Interviewer: How does an antibody grip a surface crowded with carboxylates and interspersed with aromatic rings? That is the problem at this site on a bacterial DUF4240 domain-containing protein.

The target sequence is: MDEATFWYLLAQAIELTEEKLEQKQVAEFQDLELANLKKLLSKLGEDELVGFQEIVDYLMDQAYTWPLWGAGYLIRGGLSDDEFTYFRAGLIMRGKEVYEGALSEPDSLADVPEILPCEDFLYLACETYEERSGDGAIYERYRETINLEPAGEPFDEDDETHLRETYPRLWDLYSQE

The starting antibody Fv is: VH: EVQLVESGGGLVQPGGSLRLSCAASGFKLKRYKIHWVRQAPGKGLEWVASIYSIFKRKSYADSVKGRFTISADTSKNTAYLQMNSLRAEDTAVYYCARQQNRPFQYWGQGTLVTVSS VL: DIQMTQSPSSLSASVGDRVTITCRASQSIYYFLAWYQQKPGKAPKLLIYSASRSASGVPSRFSGSRSGTDFTLTISSLQPEDFATYYCQQHRNGAFTFGQGTKVEIK

Predicted structure:
């Protein structure tokens, strides 16, 4: 599976969800989007499901950056390392344009509804594979790749001037003072 | 560079109280969940409690709920475990650990708590 | 709660032996299982995470694998420094259940 096909599947799931819900209904939208995506994945073959999971991991690794973590920290009012993993999964669920915009300019997340964590997205292809194959055999065909350290320059959550200067729009929307 | 140092263990009578400290260095406490894990003499590892300091999100093992309180002081980069109504079965080495993504990659050396009459 | 059943509880082996330790989860945890090594009087040390990924500085003789809810730690050629107790731990979201431990002793 190539990345263009991956994003097309995400766009289809979003489009199906928009038939019933608006994106500003964030939690309900995300739950229905996940269900719609699972239905689309159920039509894929085993090799395609492995490919889907490999692209998820690639996109998760590309998003493991200090600048994005700082944005997530502001949006969520604190964000531990494990919670940043689930935040990045939720970001991917918002589609290609939101994802790429956030990587190049994390303050651009001020233009979209709040990003919520979505751990279940990380397992969706693996679950779909296991339901069809009868066991967890996908994990013998697929190797998780996870960076242990974020890329880029660390944010300073104790320096309000730094945060306000780096994320001015997110600061105005999410800071409570 | 990353270090966790437990302190505050000792001998205490049943029904007594003790406060453990976990001093962190080389990282900011605000960025990670901190866990307490205990090990009774000759026994296995038992998870006790966890905290994320920003939301004061805390969780406890059923065996210690209502008796133990986990807390943190981010200005001192230190987590705490307040242990009340101590019982003989609470006798253990207490470790603090930092969660890295999902596993516990960094551990302190532990502090011994002995509950004995 | 997810229970982790670890076996054997102890084993005796000689230097150079291949050693296998098994851990079973009571329900699916995907590949989110860690293995720790603990020597007497020391804190646990992370060996393997995500079922099969080696932590930094861990010798290649240590490997992990998964089949369904059954997880295996293998030491391909046991060395004198490997006599220790080994623990599995599931690290899927929100739960941190350890196995009972396996003590590896010199024969």
């Amino acid at each position: 599976m190539d990345e263009a096909t991956f994003w097309y599947l995400l766009a289809q799931a979003i489009e199906l969800t928009e038939e019933k819900l608006e994106q500003k209904q964030v939690a309900e939208f995300q739950d229905l989007e996940l269900a719609n995506l699972k239905k689309l994945l159920s039509k894929l073959g085993e090799d395609e499901l492995v490919g889907f999971q490999e692209i998820v991991d690639y996109l998760m690794d590309q998003a493991y950056t200090w600048p994005l973590w700082g944005a997530g920290y502001l949006i969520r009012g604190g964000l531990s390392d494990d919670e940043f993993t689930y935040f990045r999964a939720g970001l991917i669920m918002r589609g290609k344009e939101v994802y790429e915009g956030a990587l190049s300019e994390p303050d651009s997340l001020a233009d979209v509804p709040e990003i919520l964590p979505c751990e279940d997205f990380l397992y969706l292809a693996c679950e779909t594979y296991e339901e069809r194959s009868g066991d967890g055999a996908i994990y013998e065909r697929y190797r998780e790749t996870i960076n242990l350290e974020p890329a880029g320059e660390p944010f300073d959550e104790d320096d309000e001037t730094h945060l306000r200067e780096t994320y001015p729009r997110l600061w105005d929307l999410y800071s409570q003072e | 560079e990353v270090q966790l140092v437990e302190s505050g263990g000792g001998l205490v009578q049943p029904g007594g109280s003790l406060r453990l400290s976990c001093a962190a260095s080389g990282f900011k406490l605000k960025r990670y969940k901190i866990h307490w894990v205990r090990q009774a003499p000759g026994k296995g590892l038992e998870w006790v409690a966890s905290i994320y300091s920003i939301f004061k999100r805390k969780s406890y093992a059923d065996s210690v709920k209502g008796r133990f309180t986990i807390s943190a002081d981010t200005s001192k980069n230190t987590a705490y475990l307040q242990m009340n109504s101590l019982r003989a079965e609470d006798t253990a080495v207490y470790y603090c650990a930092r969660q890295q993504n999902r596993p516990f990659q960094y551990w302190g050396q532990g502090t011994l708590v002995t509950v004995s009459s | 709660d997810i229970q982790m059943t670890q076996s054997p509880s102890s084993l005796s082996a000689s230097v150079g032996d291949r050693v296998t330790i098994t851990c079973r989860a009571s329900q699916s945890i995907y590949y989110f299982l860690a293995w720790y090594q603990q020597k007497p009087g020391k804190a646990p040390k992370l060996l393997i995470y995500s079922a099969s990924r080696s932590a930094s500085g861990v010798p290649s003789r240590f490997s992990g694998s998964r089949s369904g809810t059954d997880f295996t730690l293998t030491i391909s050629s046991l060395q004198p420094e490997d006599f220790a107790t080994y623990y599995c731990q599931q690290h899927r979201n929100g739960a941190f259940t350890f196995g009972q431990g396996t003590k590896v002793e010199i024969k």

Designer: Charged groups need partners or water, while rings offer surfaces to pack against. The structures and binding effects here are computed, not measured, and may be mistaken. Numbering runs sequentially along each chain, without an antibody scheme, and the reference means the best design so far.

Interviewer: Would heavy-chain Y52S and F55N make any difference to predicted binding?

Designer: Heavy-chain Tyr52 lies against target Gly78, Leu79 and Ser80, making backbone hydrogen bonds, while heavy-chain Phe55 covers target Arg76 through Gly78. Predicted binding is essentially no different, so the reference stays. The serine only grazes the target. The asparagine hydrogen-bonds to target Glu83, which loses its salt bridge to heavy-chain Arg57, so gains and losses may cancel.

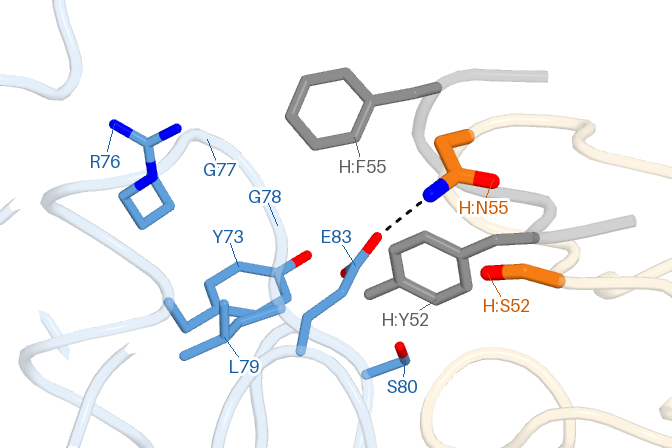
Heavy-chain Y52S and F55N near target Gly78, Ser80 and Glu83, with old side chains gray, new ones orange and target residues blue. Only one of the repeated predictions is pictured each time, with dashes for its possible hydrogen bonds; the discussion ignores those that don't recur across predictions.

Interviewer: What happens with heavy-chain R31L and I54L?

Designer: Heavy-chain Arg31 rests against target Trp66 and Trp69 and pairs with target Glu157; heavy-chain Ile54 touches target Gly78. Predicted binding decreases, and the pair is dropped. No reliable structure emerges to explain this, and neither mutation can be singled out.

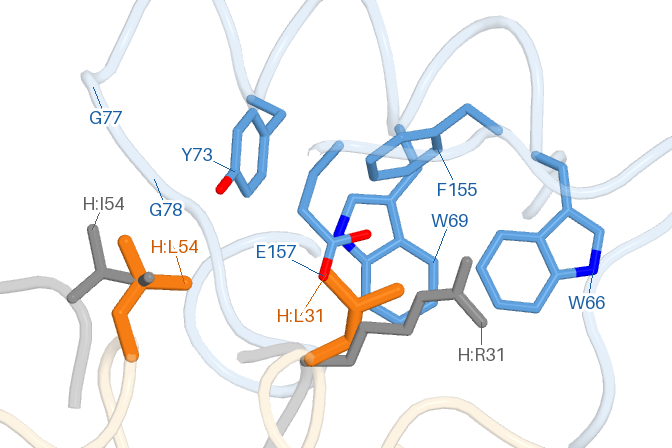
Heavy-chain R31L and I54L near target Trp66, Trp69, Gly78 and Glu157.

Interviewer: Say we introduce heavy-chain Q100M and light-chain R53Y. Gain, loss or no real change?

Designer: Heavy-chain Gln100 hydrogen-bonds to the backbone of target Leu148, and light-chain Arg53 sits near the similarly charged target Arg143. A large loss is predicted, so neither is kept. The binding geometry is uncertain. Losing the glutamine's polar amide could contribute, as could removing a positive charge near an acidic surface.

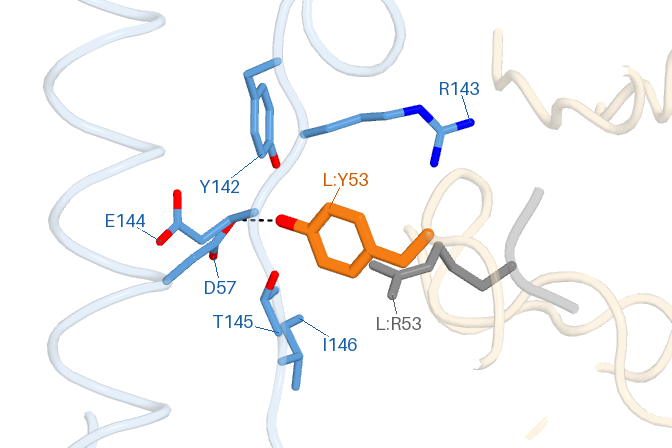
Light-chain R53Y near target Asp57, Arg143 and Glu144.

Interviewer: How would computed binding shift with light-chain Y31L?

Designer: This CDR-L1 tyrosine contacts target Tyr139, Tyr142 and Glu144, hydrogen-bonding to Tyr142. Binding is expected to weaken sharply, and the reference stands. The leucine cannot be placed reliably, but a branched side chain may substitute poorly for a flat ring among the target's tyrosines.

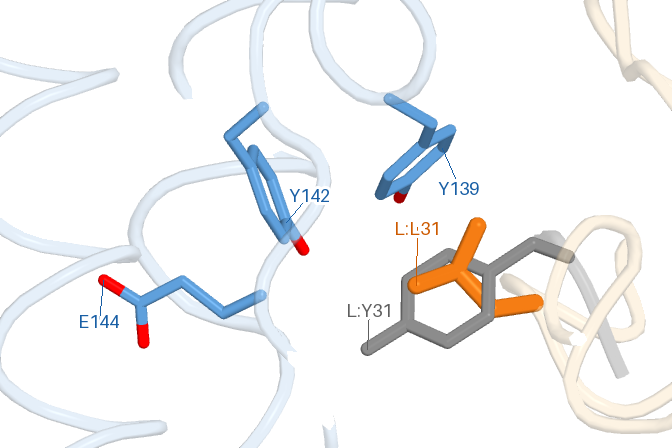
Light-chain Y31L near target Tyr139, Tyr142 and Glu144.

Interviewer: Rank heavy-chain R102K against the reference. Which is expected to bind more strongly?

Designer: This CDR-H3 arginine forms a salt bridge with target Glu119 and hydrogen bonds with target Tyr86 and Tyr123. The reference is predicted to bind more strongly, so arginine stays. The variant's contacts are unclear, but since lysine preserves the charge, arginine's reach and flat, hydrogen-bonding guanidinium group probably matter.

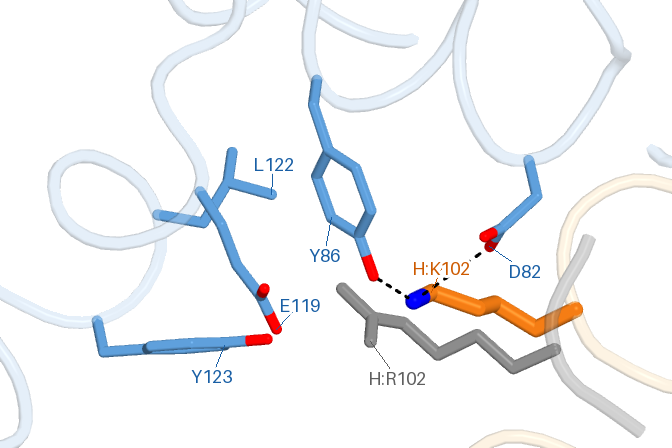
Heavy-chain R102K near target Tyr86, Glu119 and Tyr123.

Interviewer: Is a variant with heavy-chain K28A and light-chain N93T predicted to bind more tightly or more loosely?

Designer: Heavy-chain Lys28 pairs with target Asp156, Glu157 and Asp158, whereas light-chain Asn93 just brushes target Tyr86 and Glu119. Predicted binding is much looser, and both mutations are discarded. Lost salt bridges are a plausible cause, though there is no dependable structure and the mutations are not tested separately.

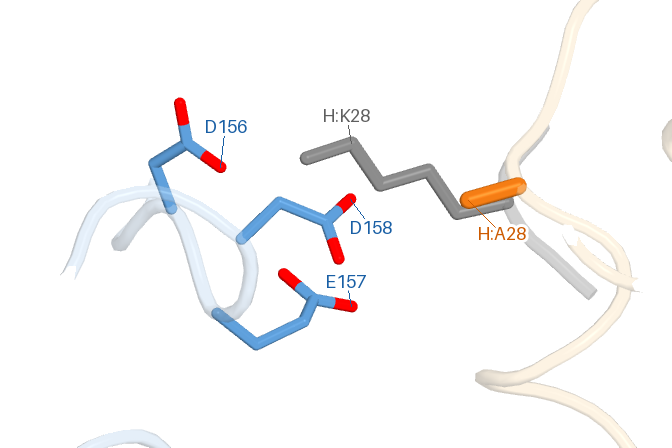
Heavy-chain K28A, overlaid on the reference's pose, near target Asp156, Glu157 and Asp158.

Interviewer: Would light-chain Y30S and Y31F leave modelled binding any different?

Designer: Light-chain Tyr30 lies against target Tyr123, Glu127 and Tyr139, hydrogen-bonding to the glutamate; light-chain Tyr31 has its hydrogen bond to target Tyr142. Yes, computed binding is weaker, and the reference remains. With the geometry unresolved, the cost could come from the missing ring at the first position, the missing hydroxyl at the second, or both.

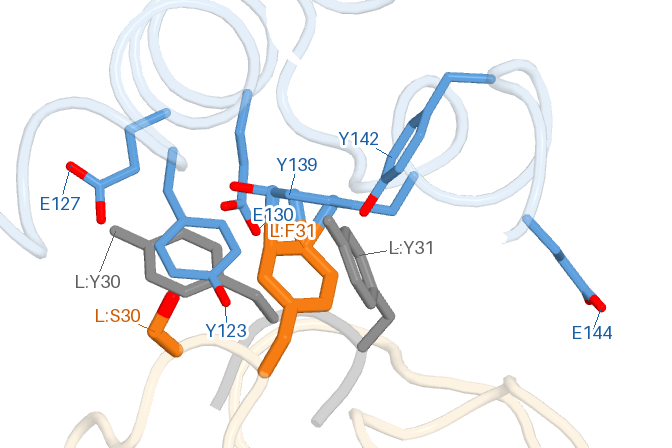
Light-chain Y30S and Y31F near target Tyr123, Glu127, Tyr139 and Tyr142.

Interviewer: Combine heavy-chain F55S with light-chain Y31F. What is expected to happen to binding?

Designer: The original phenylalanine covers target Arg76 through Gly78, and the tyrosine meets target Tyr139, Tyr142 and Glu144. Predicted binding stays about level, so neither mutation is adopted here. The serine makes no lasting contact, while light-chain Phe31 still lies against target Tyr139 and Glu144. Given the leucine result, that position seems to need its ring more than its hydroxyl.

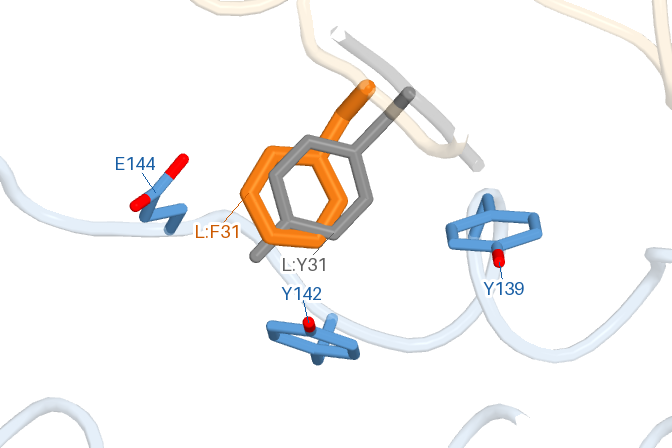
Light-chain Y31F near target Tyr139, Tyr142 and Glu144.

Interviewer: Say we make light-chain Y30L alone. Gain, loss or no real change?

Designer: That removes the ring beside target Tyr123 and Tyr139 and the hydroxyl bonded to target Glu127. The prediction is a loss, so tyrosine stays. No trustworthy pose is available, but both the serine and leucine variants suggest that this position benefits from a ring, a far-reaching hydroxyl, or both.

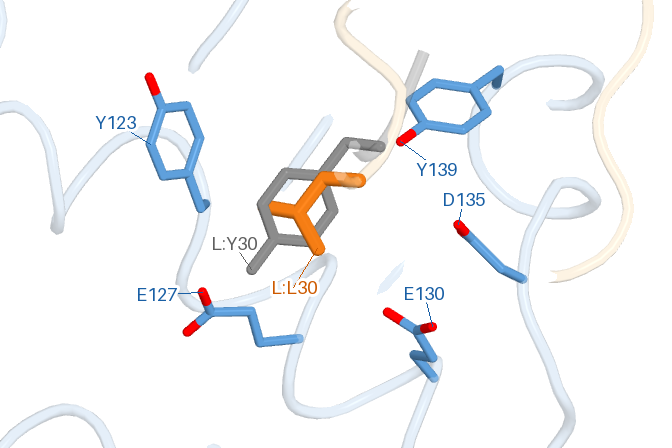
Light-chain Y30L near target Tyr123, Glu127 and Tyr139.

Interviewer: How would modelled binding shift with heavy-chain R102I and light-chain Y49I?

Designer: Heavy-chain Arg102 engages target Tyr86, Glu119 and Tyr123, while light-chain Tyr49, in the framework, skims target Ile146 and Leu148. Binding is predicted to weaken greatly, and the pair is set aside. The new contacts are uncertain. Isoleucine offers neither charge nor side-chain hydrogen bonds, which fits a preference for arginine, although the framework mutation may also contribute.

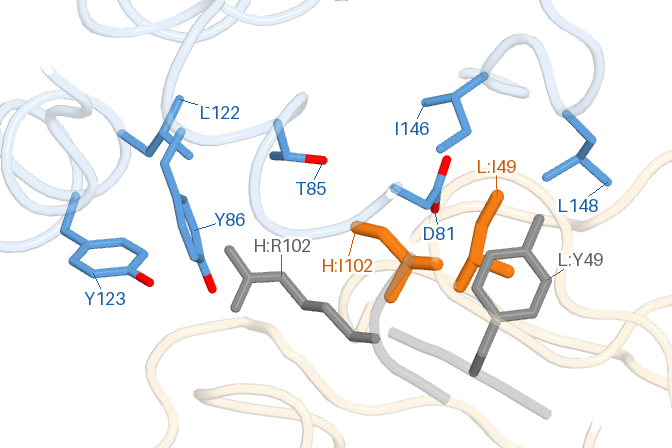
Heavy-chain R102I and light-chain Y49I near target Tyr86, Tyr123, Ile146 and Leu148.

Interviewer: Rank heavy-chain Q105P plus light-chain Y31F against the reference. Which is predicted to be stronger?

Designer: Heavy-chain Gln105, in CDR-H3, hardly reaches target Leu148; light-chain Tyr31 contacts target Tyr139, Tyr142 and Glu144. The variant appears stronger in the prediction and becomes the reference. The phenylalanine now meets target Tyr123, Tyr139 and Arg143, and light-chain Arg53 also settles against that arginine. The proline has no persistent contact but may stiffen its loop. Neither mutation appears alone, so the credit belongs to the pair.

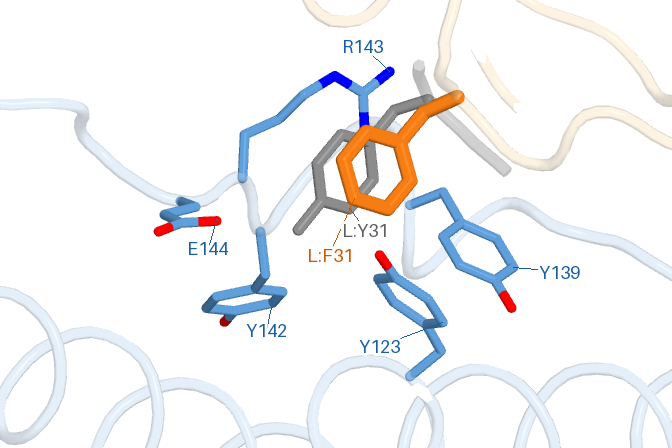
Light-chain Y31F near target Tyr123, Tyr139 and Arg143.

Interviewer: Is the heavy-chain Y52E variant expected to bind more tightly or more loosely than this reference?

Designer: This CDR-H2 tyrosine lies along target Gly78 through Ser80, hydrogen-bonding to the backbone. More tightly, as modelled, and the mutation is carried forward. The glutamate touches target Ser80 and the pose shifts. Heavy-chain Tyr32 reaches target Trp69 and heavy-chain Gln99 hydrogen-bonds to target Asp82, though heavy-chain Arg102 loses its salt bridge. The local contact does not explain why an acid helps on an acidic target; the repositioning may be responsible.

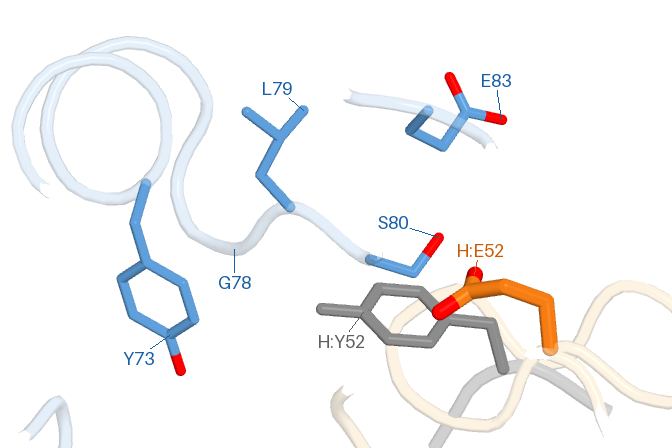
Heavy-chain Y52E near target Gly78, Leu79 and Ser80.

Interviewer: Would heavy-chain R31L by itself change computed binding now?

Designer: This CDR-H1 arginine rests on target Trp66 and Trp69, pairs with target Glu157 and hydrogen-bonds to the backbone of target Phe155. Yes, predicted binding is stronger, and this becomes the reference. Leucine nestles among target Trp66, Trp69, Tyr73 and Phe155, keeping a backbone hydrogen bond to target Asp81. The pose shifts again, and heavy-chain Arg98 pairs with target Glu149.

A nonpolar side chain plausibly suits this aromatic pocket. The earlier loss with the same mutation may reflect its partner, heavy-chain I54L, or the different background.

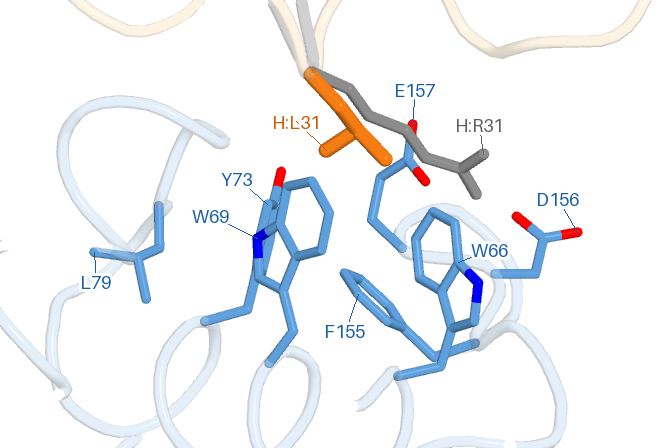
Heavy-chain R31L near target Trp66, Trp69, Tyr73 and Phe155.

Interviewer: Add heavy-chain Q100H and light-chain N93D. What happens to modelled binding?

Designer: Heavy-chain Gln100 now hydrogen-bonds to target Tyr64 and the backbone of target Leu148; light-chain Asn93 has no stable contact. Predicted binding increases, and both are kept. The histidine fits against target Tyr64 and Leu148 and hydrogen-bonds to target Asp81, while the new aspartate finds no lasting partner. A polar ring may suit this mixed surface, but its effect is not isolated.

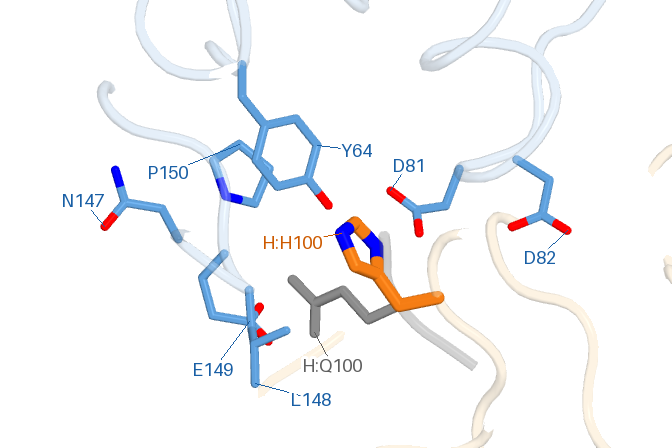
Heavy-chain Q100H near target Tyr64, Asp81 and Leu148.

Interviewer: Which design is best overall?

Designer: The one carrying heavy-chain R31L, Y52E, Q100H and Q105P with light-chain Y31F and N93D. It is predicted to bind far better than the start, with a confidently modelled interface.

Its sequence is: VH: EVQLVESGGGLVQPGGSLRLSCAASGFKLKLYKIHWVRQAPGKGLEWVASIESIFKRKSYADSVKGRFTISADTSKNTAYLQMNSLRAEDTAVYYCARQHNRPFPYWGQGTLVTVSS VL: DIQMTQSPSSLSASVGDRVTITCRASQSIYFFLAWYQQKPGKAPKLLIYSASRSASGVPSRFSGSRSGTDFTLTISSLQPEDFATYYCQQHRDGAFTFGQGTKVEIK

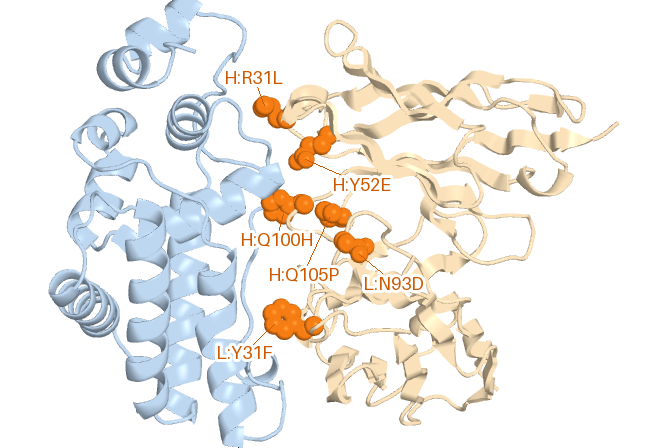
The whole final complex, with the target pale blue, the binder pale orange and side chains that differ from the start as orange spheres.

Interviewer: So what does this target want from a binder?

Designer: The predictions favor positive charges placed at particular acids: heavy-chain Lys28 and Lys30 beside target Asp156 through Asp158, and heavy-chain Arg102 at target Glu119. The target's pocket around Trp66 and Trp69 instead suits nonpolar heavy-chain Leu31, at least in the later background. They also favor rings at light-chain positions 30 and 31, against the target helix bearing Tyr123 and Glu127. Heavy-chain Glu52 works beside target Ser80, and heavy-chain His100 and Pro105 both end up against target Leu148, though each of those two is supported only as part of a pair.

They argue against trading those light-chain rings for leucine, replacing heavy-chain Arg102 even with lysine, and, less certainly, removing heavy-chain Lys28 or light-chain Arg53. Avoid choosing by net charge alone: the best design is less positive than the start, despite the acidic target.